# Nanobody mutations at the surface of MoaE

The target is molybdenum cofactor biosynthesis protein MoaE, from Chloroflexota.

Target sequence: MEIVIQLTEQPLQREQLVAAVAHSSLGGIVIFEGVVRDNARGKQVRYLEYDVYKEMAEEQIRAIVITAGEKWGVERVAVAHRTGRLEIGEASVIIVVGTPHRAEAFEACRYIIDTLKATVPIWKKEVATNGEEWVEG

Starting nanobody binder, numbered sequentially along the chain: QVQLVESGGGLVQAGDSLRLSCAASGRTDSINAMGWFRQAPGKERERVASIVIITGITDYADSVKGRFTISRDNAKRTLYLQMNTLKPEDTAVYYCAARDSDDLQYWGQGTQVTVSS

Predicted complex (target, then binder):
């Protein structure tokens, strides 16, 4: 199984992540992209910052992906998550899953994102225009 | 919705210990991580410690490793921060935080900890 994990302050490169997963033996590729929304209730949000302990988060993500491989025969996976600052509309997370057949790709991709959100402690800070502050929700 | 209420702050001397508590109430069944953050005057809020609810995996800021311990009482839905060997630089308002499965974050109103030399 080929695994790419990126925790990066740079904008996520969807095309590079898809290229890392694409292979002539795979008929199913599923991409999940989590995008930062602009409707932080009652607040004008300028940008977000993600705070994550990279080494621990990478180890946890790797374990999740290995489990998905065991359950669904996933052959190639890329998981990328932004750290630090990102703008509204940018992707915070991209998951690309490659399998021989489509059904396993959908199930594995869903498992990976749901488990990542449940078990990998990633915290965010919303920064408002003209006055930086921690903002709830 | 989730409500978080901190308690246990106060004025202590350097070297003392203090235990903070955070009572969680409301719709807590979807909370997957909790943590403690702090904000000193004139500084940005920083993460102090966090815990993943299902796995119990903890994480600490370098400045508090070996001195602070995060723990949780699942039955009482209470988060704790045991703070040992306190230093004046630990003086801050301490906030309890929770994160749910939809990435919404909830914050308490904070409790003041003041460490005098």
């Amino acid at each position: 199984m080929e695994i790419v994990i990126q925790l990066t302050e740079q904008p996520l490169q969807r095309e590079q992540l898809v290229a890392a997963v694409a292979h002539s033996s795979l008929g199913g590729i599923v991409i999940f992209e989590g995008v930062v929304r602009d409707n932080a209730r009652g607040k004008q949000v300028r940008y977000l910052e993600y705070d994550v302990y990279k080494e621990m988060a990478e180890e946890q993500i790797r374990a999740i992906v290995i489990t998905a491989g065991e359950k669904w025969g996933v052959e190639r996976v890329a998981v990328a998550h932004r750290t630090g600052r990102l703008e509204i509309g940018e992707a915070s997370v991209i998951i690309v899953v490659g399998t021989p057949h489509r059904a396993e790709a959908f199930e594995a991709c869903r498992y990976i994102i749901d488990t990542l959100k449940a078990t990998v402690p990633i915290w965010k800070k919303e920064v408002a225009t003209n006055g930086e502050e921690w903002v709830e929700g | 919705q989730v409500q978080l209420v901190e308690s246990g702050g106060g004025l202590v001397q350097a070297g003392d210990s203090l235990r903070l508590s955070c009572a969680a109430s409301g719709r807590t069944d979807s909370i997957n991580a909790m943590g403690w953050f702090r904000q000193a005057p004139g500084k940005e809020r920083e993460r102090v410690a966090s815990i993943v609810i299902i796995t119990g995996i903890t994480d600490y800021a370098d400045s508090v490793k070996g001195r602070f311990t995060i723990s949780r009482d699942n039955a009482k839905r209470t988060l704790y921060l045991q703070m040992n060997t306190l230093k004046p630089e630990d003086t801050a308002v301490y906030y309890c935080a929770a994160r749910d499965s939809d990435d919404l974050q909830y914050w308490g109103q904070g409790t003041q900890v003041t460490v005098s030399s």

All structures and binding effects here are computed, and experiments might show something different.

## The binder's loops and target K117

Step 1 makes R99K in CDR3. Binder R99 hydrogen-bonds to the backbone of target K117, V120 and I122 and lies against W123. Predicted binding is essentially unchanged, so the starting design remains the parent sequence, the best so far. Lysine keeps the target K117 bond and W123 contact, while binder N32 gains a bond to target A118's backbone. Arginine's wider bonding appears dispensable.

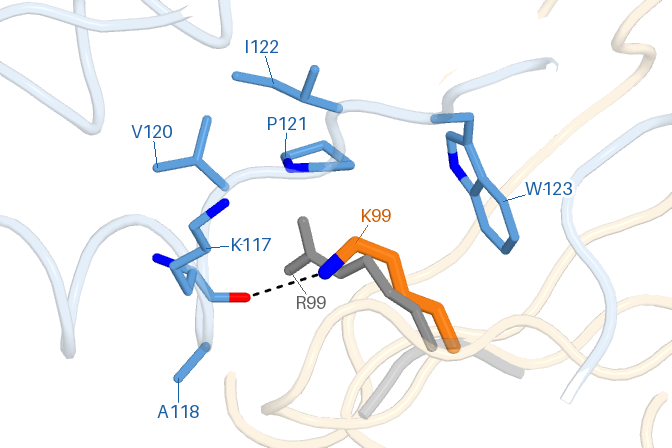
R99K near target K117, V120, I122 and W123, with the old side chain gray, the new one orange and target residues blue. Here and below, any dashes link polar atoms that lie close in one sampled model; the discussion ignores those that don't recur across predictions.

Step 2 combines N32Y/S50T/D59H. Binder N32 bonds to target K117's backbone and touches A118; in CDR2, S50 meets target W123, and D59 meets target Y53 and M56. The variant is predicted to bind more weakly and is dropped. It cannot be placed reliably on the target, so contacts offer no explanation.

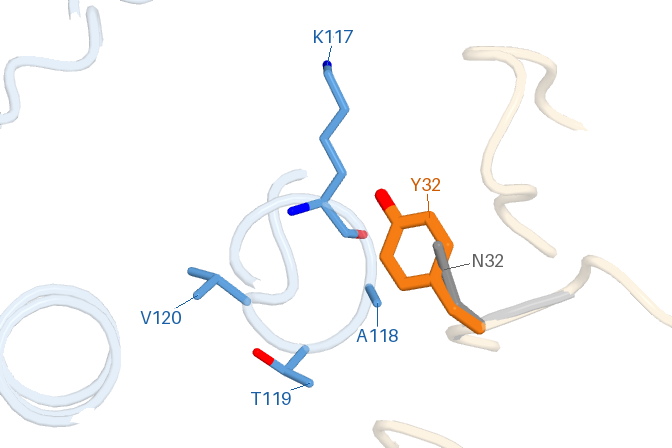
N32Y, overlaid on the parent sequence's pose, near target K117, A118 and T119.

Step 3 tries L104I, at a CDR3 position without a lasting target contact. Predicted affinity holds about level, and leucine stays. Isoleucine reaches target R41 and G137, but binder N32 loses its bond to target K117, perhaps offsetting any gain.

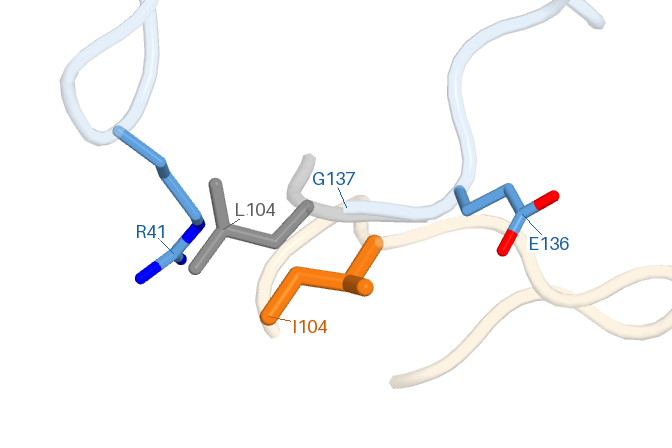
L104I beside target R41, E136 and G137.

Step 4 introduces S101Y/D103Q/Q105N in CDR3. Binder S101 grazes target K117, D103 forms a salt bridge with that lysine, and Q105 touches target W123 and K124, bonding to the latter's backbone. Predicted affinity falls, and the mutations are discarded. The binding geometry is uncertain; removing the charge pair or shortening the glutamine could contribute.

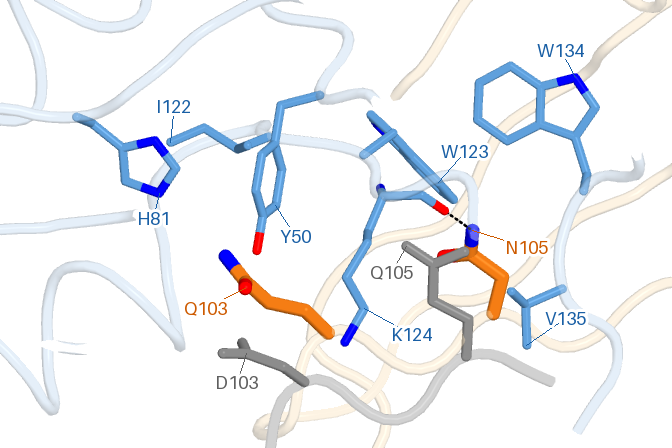
D103Q and Q105N near target I122, W123 and K124.

## Around target W123 and Y53

Step 5 makes A33I in CDR1, where alanine only just reaches target W123. This is predicted to boost binding greatly, and the variant becomes the parent sequence. Isoleucine rests against target P121 and W123, and its larger hydrocarbon side chain probably fills space beside their rings. Binder S50 now hydrogen-bonds to target W123 instead of simply touching it. The gain comes despite lost contacts from binder N32 to target K117 and binder I57 to target M56.

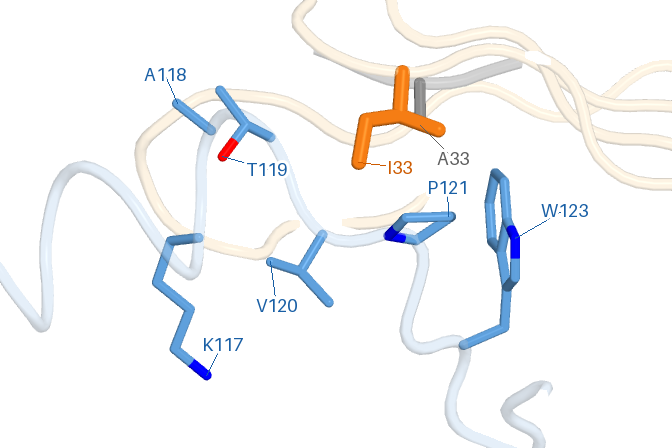
A33I beside target P121 and W123.

Step 6 combines D59Y/R99K/Y106W. Binder D59 touches target Y53 and M56, R99 has its backbone bonds and target W123 contact, and Y106 skims target E136. Predicted binding is improved, and all three enter the parent sequence. Y59 adds target P121 to the aspartate's contacts, K99 retains only target W123, and W106 meets target G137. Binder S50 also gains a hydrogen bond and packing with target Y53. An aromatic ring plausibly suits this largely nonpolar patch better than a carboxylate, though the mutations' separate shares are unknown.

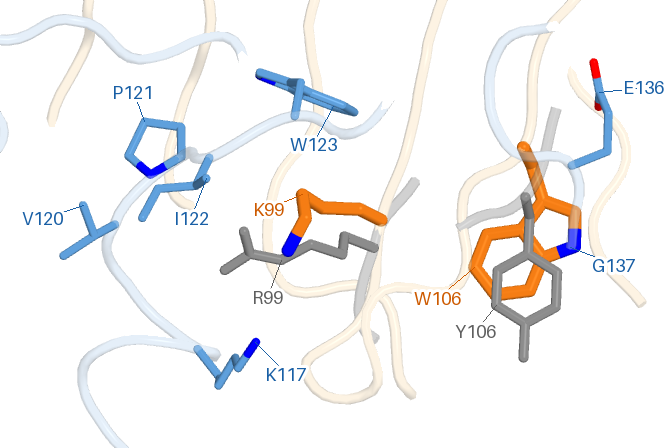
R99K and Y106W near target K117, W123, E136 and G137.

Step 7 revisits L104I, now that the leucine touches target G137. Predicted binding is about the same, and the parent sequence stands. Isoleucine trades that contact for target R41, suggesting that either shape fits this edge.

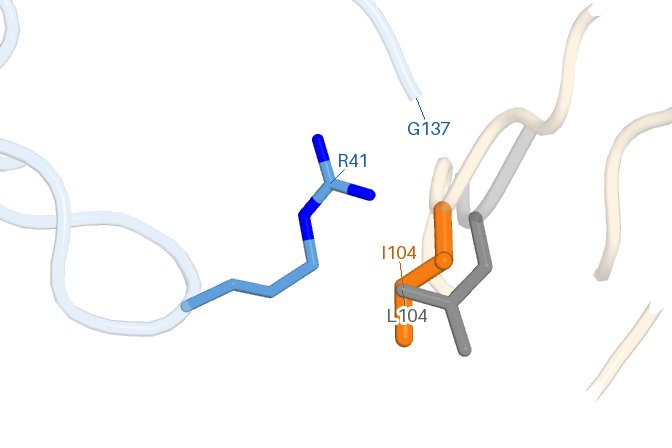
L104I near target R41 and G137.

Step 8 tests S50Y/Y59L/W106N. Binder S50 hydrogen-bonds to target Y53 and W123 and touches P121; Y59 covers target Y53, M56 and P121; W106 meets target G137. Predicted affinity falls sharply, and the set is abandoned. Y50 touches target P121 and W123 without serine's bonds, L59 keeps only target M56, and N106 scarcely reaches target G137. Losing hold of target Y53 is one likely cost.

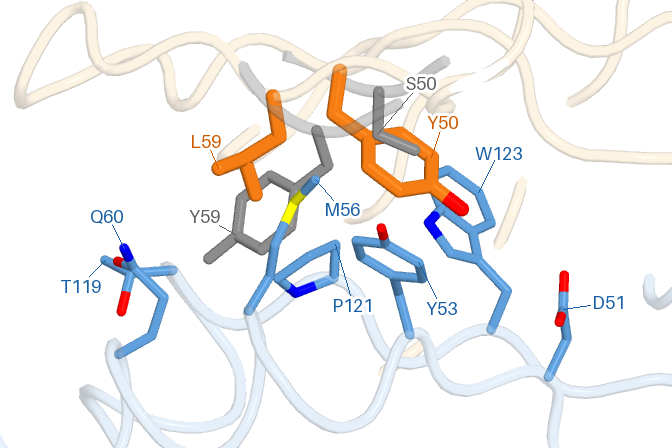
S50Y and Y59L among target Y53, M56, P121 and W123.

Step 9 makes I31V at a CDR1 position with no persistent target contact. Predicted affinity is effectively unchanged, and isoleucine is retained. Valine makes no stable contact either, so trimming a methyl group here probably matters little.

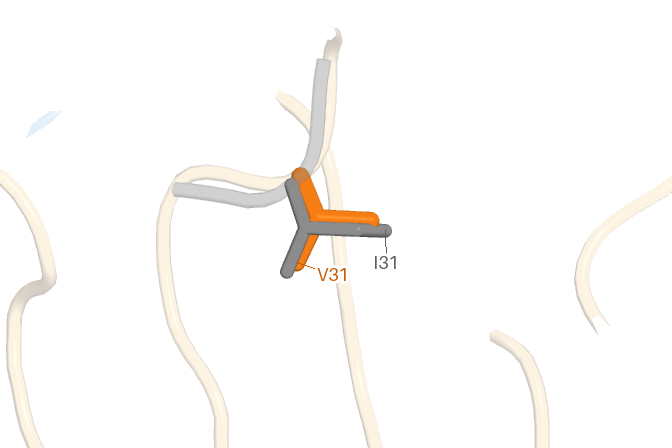
I31V, with no target residue close enough to draw.

Step 10 brings I54T/A97Y/L104F. Binder I54 brushes target T119, A97 sits against target W123, and L104 touches target G137. The combination is predicted to weaken binding greatly and is set aside. T54 has no steady partner, and F104 meets target R41. Y97 touches and hydrogen-bonds to target W123, but binder I33 loses that tryptophan. The bulky tyrosine may disturb the existing fit, although it is not tested alone.

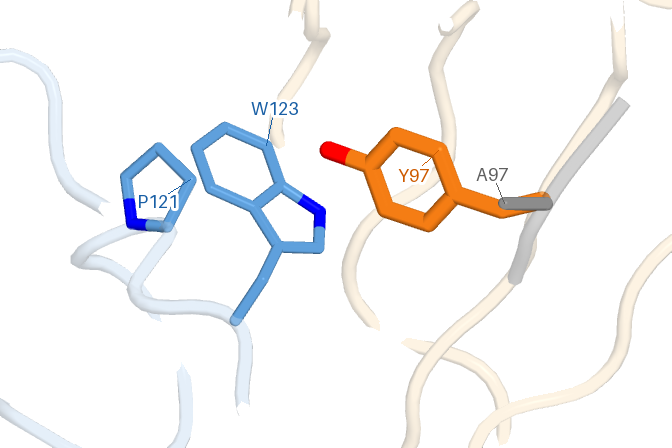
A97Y beside target P121 and W123.

Step 11 makes K99G, removing a side chain that lies along target W123. Predicted binding is greatly reduced, so lysine stays. No dependable bound arrangement emerges. Since arginine and lysine both serve here, a long side chain covering the tryptophan probably matters; glycine may also make CDR3 too flexible.

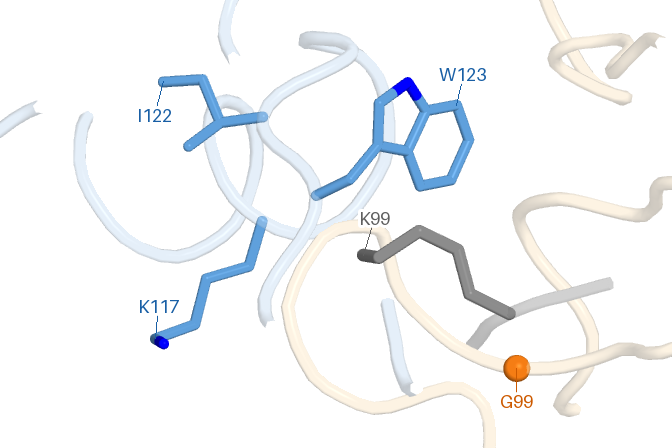
K99G near target K117, I122 and W123.

Step 12 tries G35S, where the binder's glycine lightly touches target W123. The variant is predicted to bind far more weakly and is not kept. Serine contacts and hydrogen-bonds to the tryptophan, yet binder I33 loses target W123 and binder S50 loses a bond to target Y53. Glycine apparently leaves room that the tryptophan needs, and a new hydrogen bond does not compensate for crowding it.

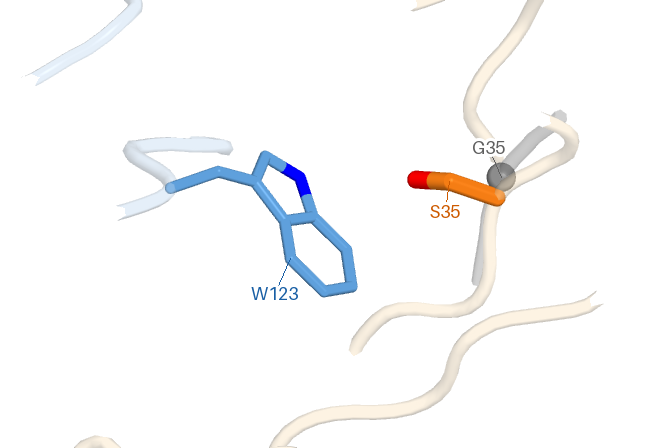
G35S next to target W123.

Step 13 makes Y59I, replacing the ring that spans target Y53, M56 and P121. This is predicted to diminish binding, and tyrosine remains. Isoleucine keeps target Y53 and M56 but misses P121, while binder S50 loses packing with target Y53 and P121 and a bond to Y53. Hydrophobicity alone seems insufficient: the ring's reach may also support its neighbor's contacts.

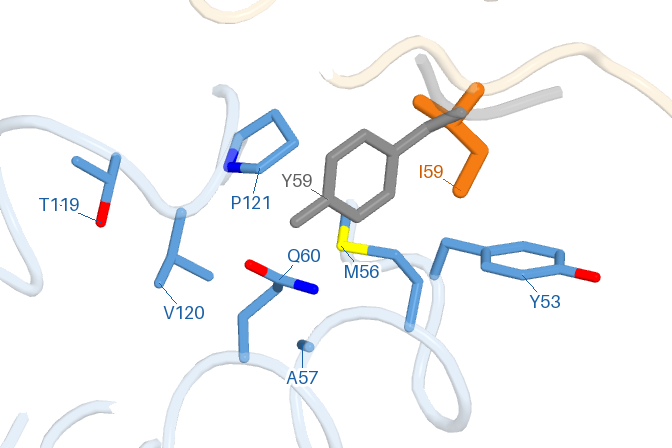
Y59I beside target Y53, M56 and P121.

## CDR2, CDR3 and the target's D114–T119 helix

Step 14 combines T55N/S101Q/D102R. Binder T55 and D102 have no regular partners, and S101 skims target K117 and A118. Predicted affinity rises, making this the parent sequence. Q101 bonds to target D114's backbone and lies against K117, N55 grazes target T119, and R102 remains unpartnered. Glutamine's longer reach is the most visible explanation, but the charge reversal at binder position 102 could also contribute.

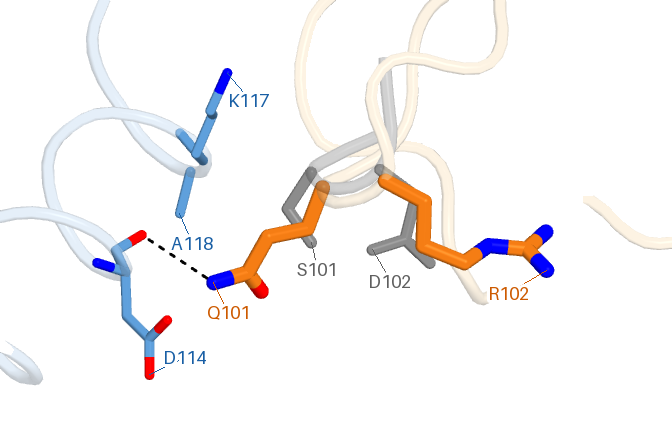
S101Q and D102R near target D114, K117 and A118.

Step 15 tests V52L/D103W/W106Y. Binder V52 touches target T119; D103 pairs with target K117 and bonds through its backbone to K124; W106 now only brushes target R41 and E136. Predicted binding is much reduced, and none is retained. W103 touches target L116 and K117 and bonds to K117's backbone, but the salt bridge and K124 bond disappear. L52 and Y106 make only glancing contacts, and binder S50 loses target P121. Added bulk may be a poor substitute for charge pairing.

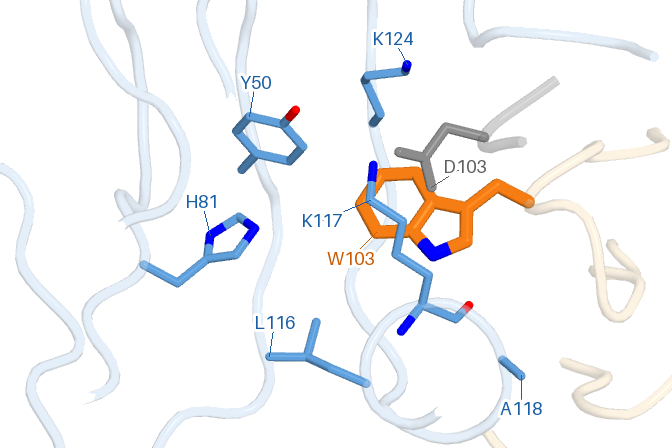
D103W near target L116, K117 and K124.

Step 16 makes N55T/Q101S/L104G. Binder N55 grazes target T119, Q101 engages target D114 and K117, and L104 meets target G137. The variant is predicted to bind more weakly, leaving the parent sequence in place. S101 touches target K117 and A118 without the D114 bond, T55 drifts out of contact, and G104 hardly reaches target G137. Binder D103 also loses its bond to target K124. This fits a useful role for Q101, though the glycine could equally be loosening the loop.

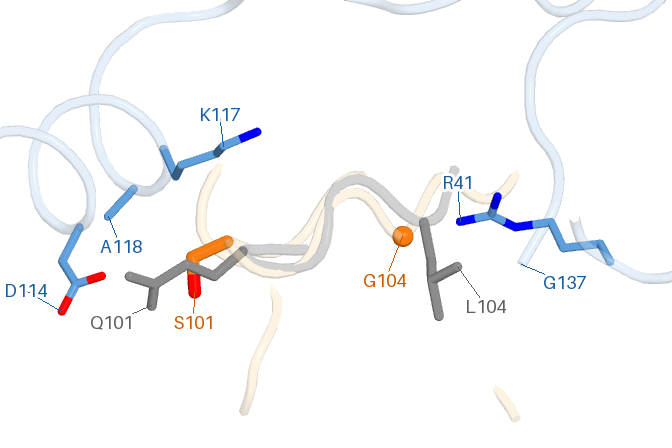
Q101S and L104G near target R41, D114, K117 and G137.

Step 17 introduces S50L/T58I/D103S. Binder S50 bonds to target Y53 and W123, T58 brushes target M56, and D103 engages target K117 and K124. Predicted affinity falls steeply, and the mutations are dropped. L50 touches target Y53, P121 and W123 without hydrogen bonds, I58 has no stable contact, and S103 only grazes target K117. The lost polar interactions probably outweigh the added packing.

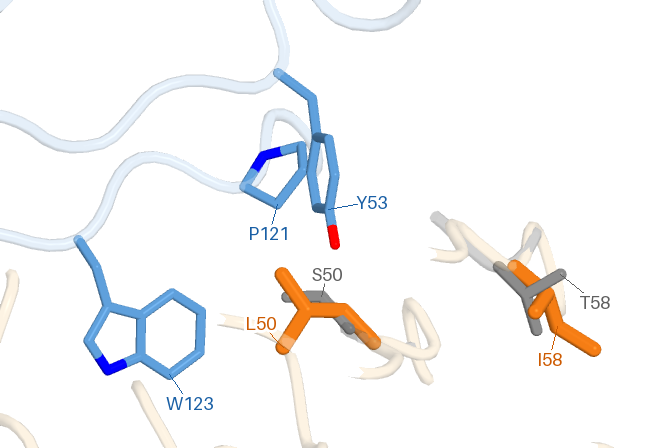
S50L and T58I near target Y53, P121 and W123.

## What MoaE wants from a binder

The best design comes from step 14 and carries A33I/T55N/D59Y/R99K/S101Q/D102R/Y106W. It is predicted to bind far more tightly than the start, with a confidently modelled interface.

Final sequence: QVQLVESGGGLVQAGDSLRLSCAASGRTDSINIMGWFRQAPGKERERVASIVIINGITYYADSVKGRFTISRDNAKRTLYLQMNTLKPEDTAVYYCAAKDQRDLQWWGQGTQVTVSS

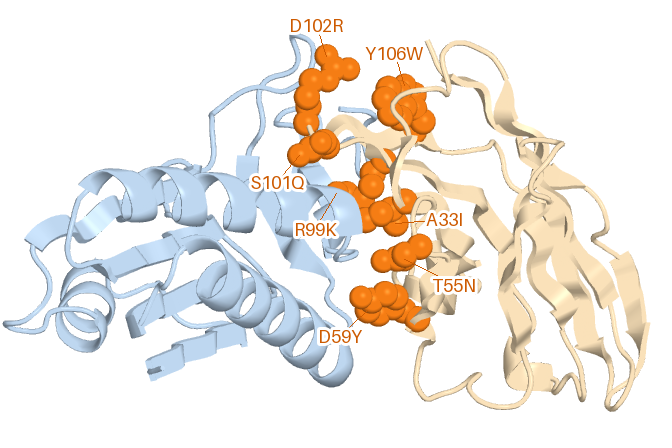
The final complex, with the target pale blue, the binder pale orange and side chains that differ from the start as orange spheres.

The predictions favor a close fit around target W123 and P121: branched, hydrophobic isoleucine at binder position 33, long lysine or arginine at 99, glycine at 35 and probably a small residue at 97. Toward target Y53 and M56, they favor tyrosine at binder position 59 beside a small, hydrogen-bonding serine at 50.

On less direct evidence, target D114, K117 and K124 suit polar partners: binder Q101, acidic D103 and Q105. The unmutated framework completes the site, with binder F37, R45 and W107 against target W134, and salt bridges from binder E44 and R47 to target K125 and D51, respectively.

Binder positions 31 and 104 tolerate the conservative swaps tried. The predictions argue against crowding target W123, stripping the side chain from binder position 99 or replacing the ring at 59 with an aliphatic group, and, more tentatively, against giving up the polar contacts of binder S50 and D103.